The site on this PPC domain-containing protein from Spiroplasma posed a mixed chemical problem. It was built largely from strands, with aromatic and aliphatic side chains lying among lysines and acids, so a nanobody had to cover greasy surface while also accommodating charges and backbone groups.

Target sequence: MEIKERSNRILLIMNSGENIKAILNDVVFQYGIIEATIYGFGYCKEIEWGTLEKEDPIFYKKNFLKKTAIISSFNGSITDRNIHVHMSGIGTNNFIFSGHFISAISGENFSVTLDILKTE

Starting nanobody: QVQLQESGGGSVQPGGSLTLSCAASGYTSSIAVMGWFRQAPGKENEGVAAIRVGNGATTYADSVKGRFTISRDNAKDTVYLRMNSLKPEDTAIYYCASDRDNFLAFSDFAYWGQGTQVTVSS

Co-folded model of the target and the binder:
């Protein structure tokens, strides 16, 4: 993984085969990130996500895909050091999926920008 | 790789109180959310209360808000469900569950206890 830092922004350029959720957690810890916006895109080899099943209370159903997919959006935030991301993607045969991001393994050209909200 | 053990179930009259506890063991450093689910006879399993380990934030089903309180003892890897003003509709098997995803909501949690019976009847 390559990390590029510019002021309040961190760009993460992941190698193929890396654990995206673990990397994000490690970066939040290493950089002491309390609050940020997250945006990214690229390919994944595996992805786990949640879809809304019930709303009172919120209940999400976990879904898993163990195939290459294009991640078209990867949008979220860090609040109180907690990562919360929603994503959308397209797999083979126009399989479209979207929901709450749980975990993924990076594929080709997966990058994430963290835009850190500093109080100073 | 996480084991969960419930205790504190039993029978109580309407209006009574019970406190359930759940002790976690094994790879407890992986736990991000712990919570309680219940299944009444002939009904689907439903989320009751959950707590995020990292910051103690909580969420509740509307049917139990104001009557039930979830709390956690970090030193013991234990969560509690204090149930007050119990109603016959609260009769169910109560399951402790935990998950690695830190989103504070109900889902198909990764690890489950064996369940403990709570019965509310006169």

Residues are numbered sequentially along each chain, without an antibody numbering scheme. Nothing was tested at the bench, and all structures and effects on binding came from computation.

The first mutant combined F106->W and S107->T in CDR3, which probably improved binding greatly. Tryptophan lay against the target's P57 and F59, as phenylalanine had, and kept the backbone pairing with Y60 but lost that with I58. Serine had only leaned on the target's Y60, whereas threonine hydrogen-bonded to its backbone and also reached K62. Elsewhere, the binder's R52 and N102 gained hydrogen bonds to the target's N82 and K21. A broader ring and a strand-favoring, branched side chain may both have helped. This mutant became the template.

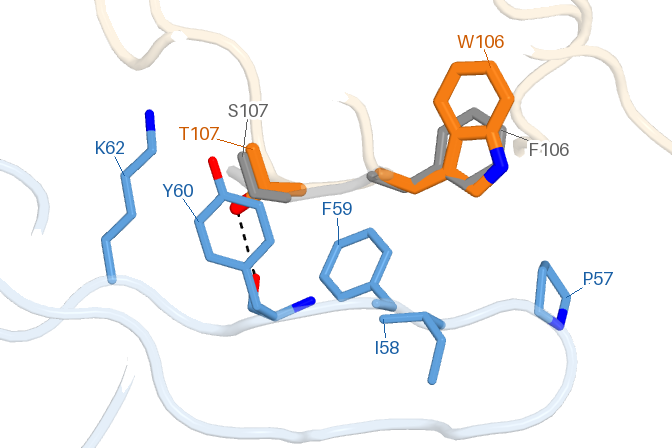
F106->W and S107->T beside target P57, I58, F59, Y60 and K62, with old side chains gray, new ones orange and target residues blue. Here and below, any dashes link polar atoms that lie close in one sampled model; a bond that most other predictions lack is treated as absent in the text.

For predicted binding, R52->L in CDR2 with R100->D and T107->A in CDR3 was very harmful. Leucine could not replace arginine's hydrogen bond to the target's N82. Aspartate lost the salt bridge that the binder's R100 had made with the target's E48, and alanine, lacking a hydroxyl, only grazed the strand around Y60. Any of these losses could have mattered.

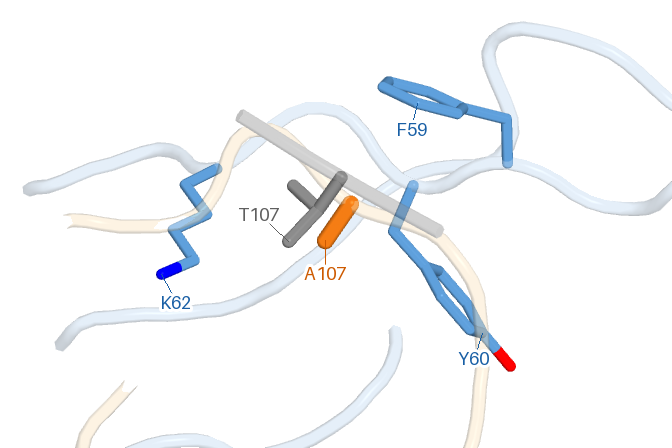
T107->A beside target F59, Y60 and K62.

D101->Y in CDR3 was computed to be highly unfavorable for binding. Aspartate had formed a salt bridge with the target's K21 and hydrogen bonds with its Y60 and H100, while touching I102. With tyrosine, the binder could not be placed reliably, suggesting that a large neutral ring did not suit this polar spot.

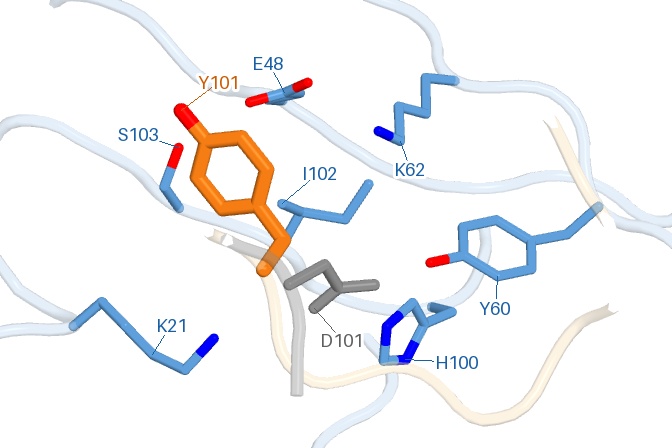
D101->Y laid onto the template's pose, near target K21, Y60, H100 and I102.

R52->S, N55->H and F103->V together made modelled binding much weaker. In the template, the two CDR2 residues had hydrogen-bonded to the target's N82 and the backbone of D80, while the CDR3 phenylalanine rested on its Y60 and H100. Serine and valine may have been too short for these partners, but the mutant's pose was too uncertain to tell.

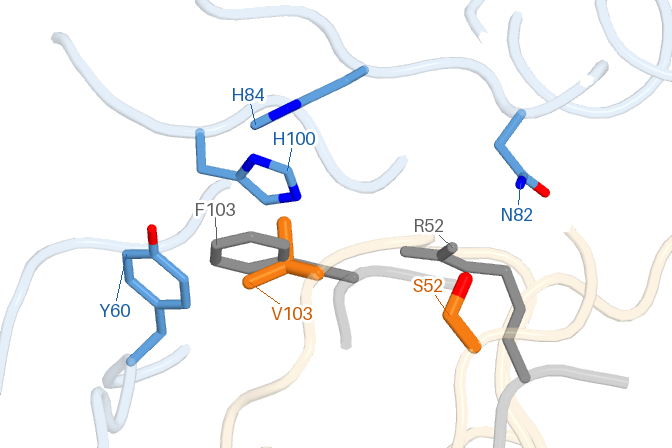
F103->V and R52->S with target Y60, N82, H84 and H100.

The predicted outcome of A105->E in CDR3 was a more stable complex. Alanine had touched only the target's Y60, while glutamate also reached I58, and the binder's D108 gained contact with the target's F59. No new salt bridge appeared, so the benefit plausibly came from the longer side chain covering more nonpolar surface. The template now included E105.

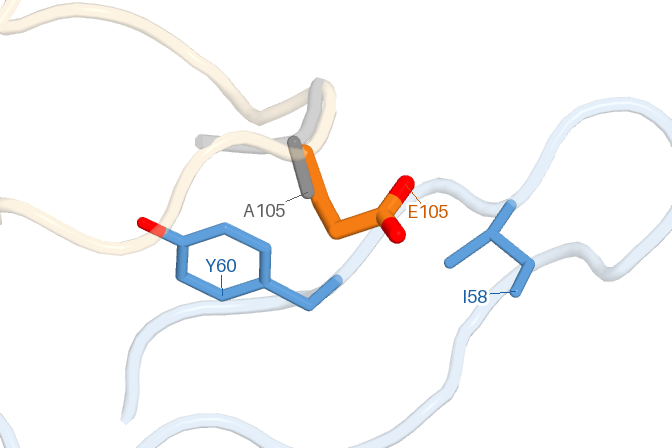
A105->E beside target I58 and Y60.

N102->D in CDR3 probably made no real difference to binding. Asparagine had hydrogen-bonded to the target's K21, N82 and the backbone of I83. Aspartate, which has no side-chain hydrogen to donate, exchanged that network for a salt bridge with K21, apparently an even trade. The template kept asparagine.

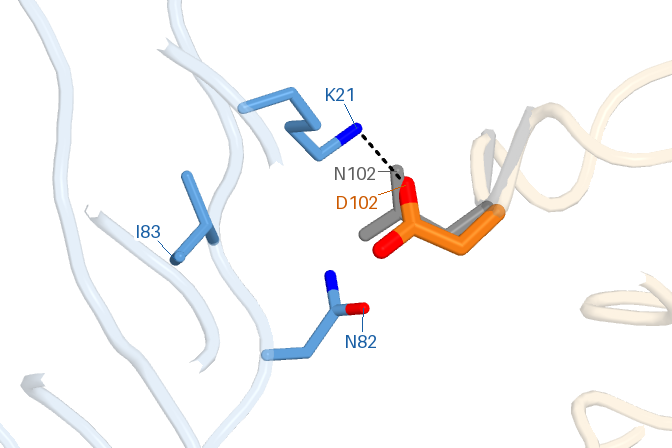
N102->D with target K21, N82 and I83.

For binding to the target, E105->G with T107->S was predicted to be very damaging. Glycine gave up the contacts with the target's I58 and Y60. Serine still touched Y60 but lost threonine's hydrogen bond to its backbone and the contact with K62. Both changes thinned the cover over this strand, and glycine may also have loosened the loop.

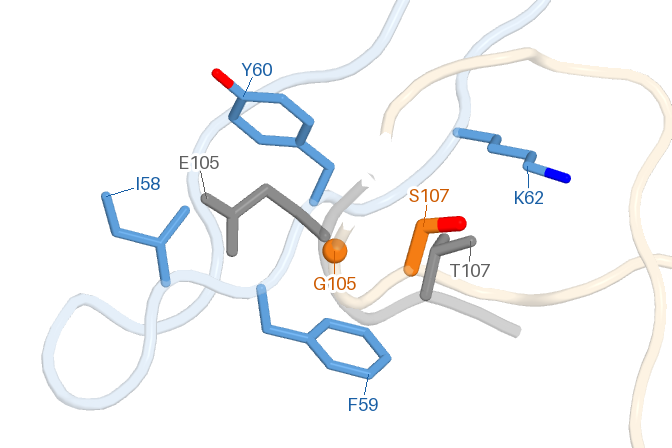
T107->S and E105->G along target I58, F59, Y60 and K62.

N55->H with T107->D was strongly unfavorable for computed binding. Both original residues had hydrogen-bonded to target backbone, at D80 and Y60 respectively, and the mutant had no dependable placement. Aspartate could not donate a hydrogen bond as threonine can, which may have contributed, though histidine could equally have been responsible.

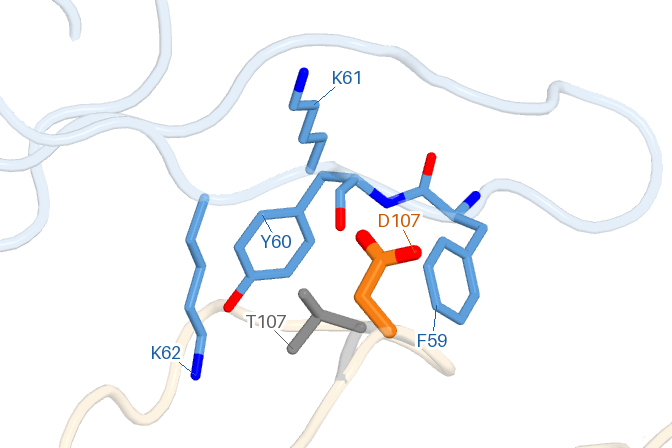
T107->D laid onto the template's pose, near target F59, Y60, K61 and K62.

N55->Q with D101->W made predicted binding far weaker. Glutamine lengthened the amide that had met the target's D80, and tryptophan replaced the carboxylate lying among its K21, Y60 and H100. No trustworthy pose emerged. Given the tyrosine result, the ring at binder position 101 was the likelier culprit.

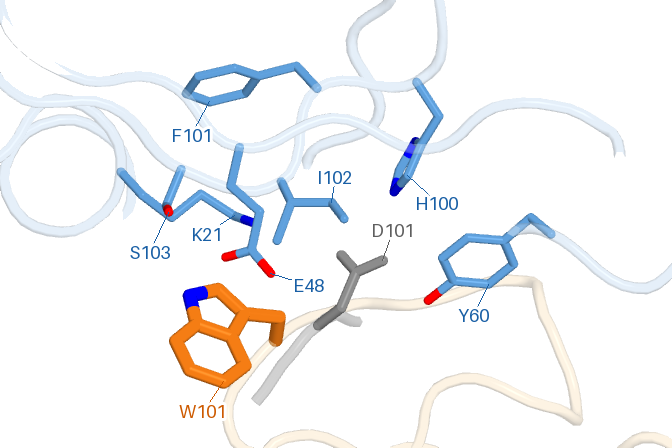
D101->W laid onto the template's pose, near target K21, Y60, H100 and I102.

The modelled outcome of N102->D, F103->W and A110->D, all in CDR3, was to stabilize the complex. D102 again paired with the target's K21, and tryptophan covered the same target rings as phenylalanine, those of Y60, H84 and H100. Alanine had scarcely reached the target's K62, but D110 formed a salt bridge with it, although the binder's R100 now also sat near that like charge. Since N102->D alone had been neutral, the gain presumably came from the larger ring, the added acid or the combination. All three entered the template.

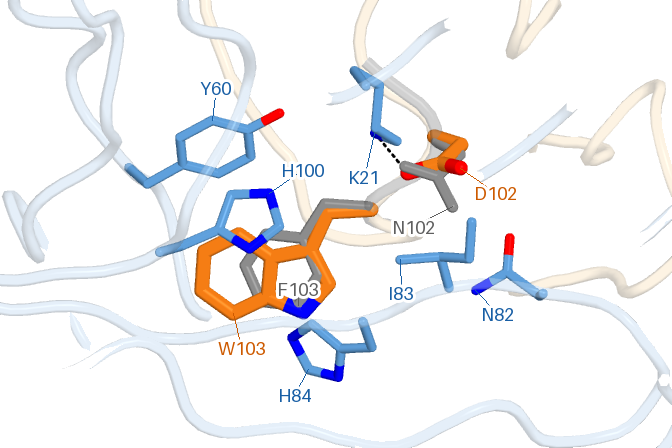
F103->W and N102->D with target K21, Y60, N82, I83, H84 and H100.

N55->T, D99->P and R100->N probably impaired binding severely. The CDR3 changes removed the charges behind salt bridges to the target's K62 and E48, and proline may have distorted the loop. Threonine replaced the CDR2 amide that had bonded to the target's D80 backbone. With the mutant's position unresolved, these effects could not be separated.

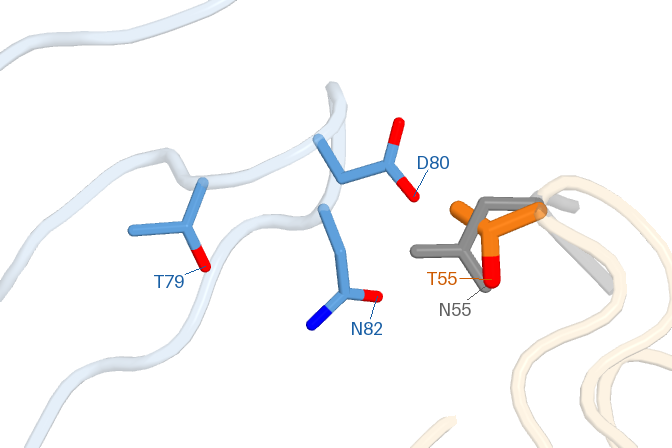
N55->T laid onto the template's pose, near target T79, D80 and N82.

For expected binding, D101->S with W103->V was highly detrimental. The binder shifted, with serine bonding to the target's E48 instead of Y60 and H100, and valine touching its I102 instead of the aromatic cluster. CDR2 lost contacts with the target's D80 and N82. The binder's D102 found new interactions with the target's K21 and N25, which apparently did not compensate.

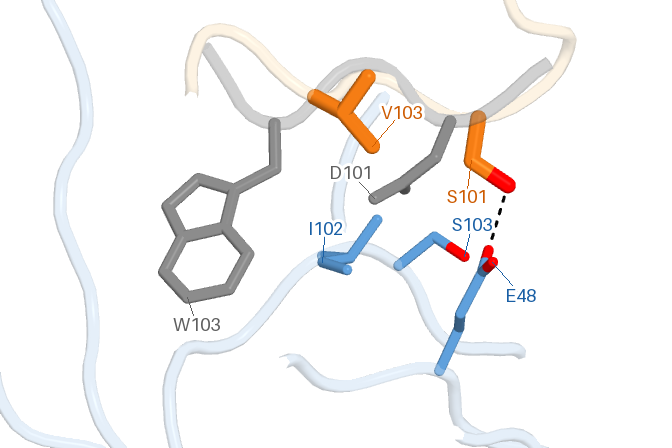
D101->S and W103->V, with the old binder laid onto the new pose, near target E48, I102 and S103.

D102->Y with E105->F was very unfavorable for modelled binding. Tyrosine gave up the salt bridge with the target's K21 and lay against N82, while phenylalanine kept no stable contact where glutamate had covered I58 and Y60. Hydrophobic bulk alone was therefore apparently insufficient at 105. The binder's W103 gained contacts with the target's N82 and I83, but CDR2 lost contacts with N82 and D80.

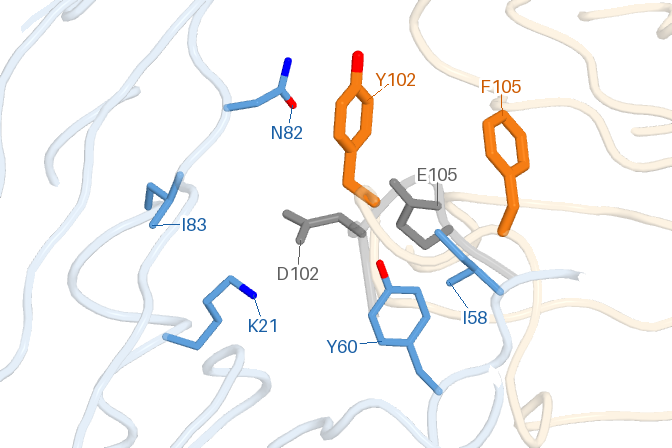
D102->Y and E105->F with target K21, I58, Y60, N82 and I83.

R52->K with D102->W made computed binding much weaker. Lysine kept arginine's charge but not its hold on the target's N82. Tryptophan, like tyrosine before it, traded the K21 salt bridge for contact with N82, and the binder's N55 again let go of the target's D80. The repetition suggested that a ring at 102 crowded out CDR2.

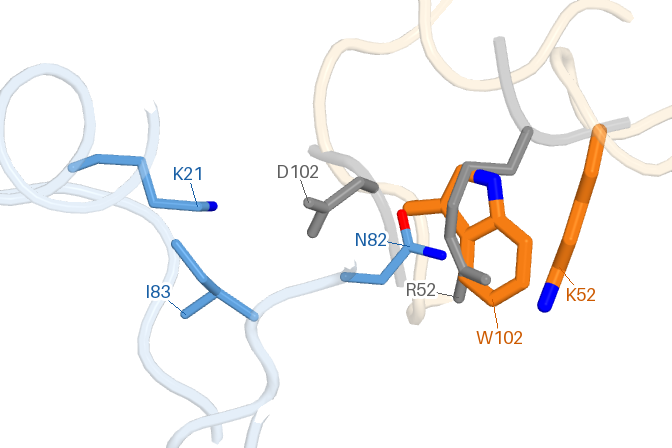
D102->W and R52->K with target K21, N82 and I83.

The predicted outcome of D101->G, T107->K and F109->L in CDR3 was a greatly destabilized complex, with no convincing pose. Glycine removed the side chain that had bonded to the target's Y60 and H100, and lysine put a positive charge where threonine had touched the target's K62. F109 had only brushed that lysine, so its contacts explained little.

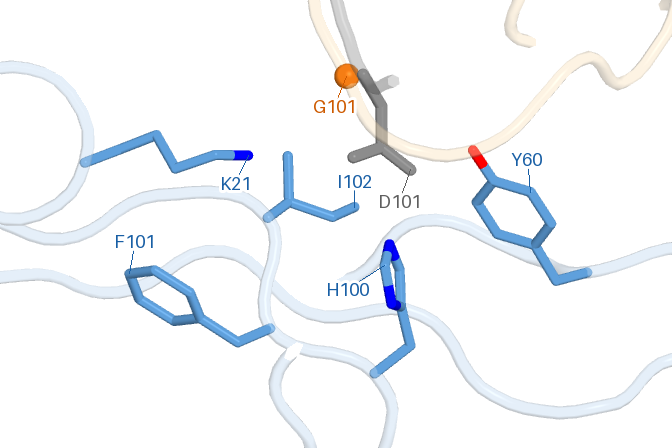
D101->G laid onto the template's pose, near target K21, Y60, H100 and I102.

The best design overall carried N102->D, F103->W, A105->E, F106->W, S107->T and A110->D. It was predicted to bind far better than the starting nanobody, with a confidently modelled interface.

Final sequence: QVQLQESGGGSVQPGGSLTLSCAASGYTSSIAVMGWFRQAPGKENEGVAAIRVGNGATTYADSVKGRFTISRDNAKDTVYLRMNSLKPEDTAIYYCASDRDDWLEWTDFDYWGQGTQVTVSS

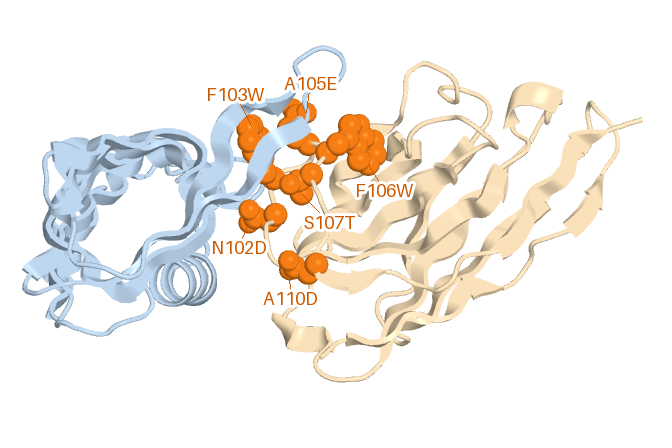
The final complex, with the target pale blue, the binder pale orange and side chains differing from the start as orange spheres.

The predictions favored a CDR3 that followed the target's strand around Y60. They preferred tryptophan at 106 over the target's P57 and F59, threonine at 107 bonding to the Y60 backbone, glutamate at 105 across I58 and Y60, and a large aromatic at 103 against Y60, H84 and H100. A small acid at 101 bonded to the target's Y60 and H100, and aspartate or asparagine at 102 met K21. The binder's D99 and D110 paired with the target's K62, R100 with E48, and framework E44 with K54, while R52 and N55 in CDR2 held the target's N82 and D80. The predictions argued against rings at binder positions 101 and 102, trimming 103, 105 or 107, charging 107, and replacing either CDR2 contact, although most of those changes were seen only in combination.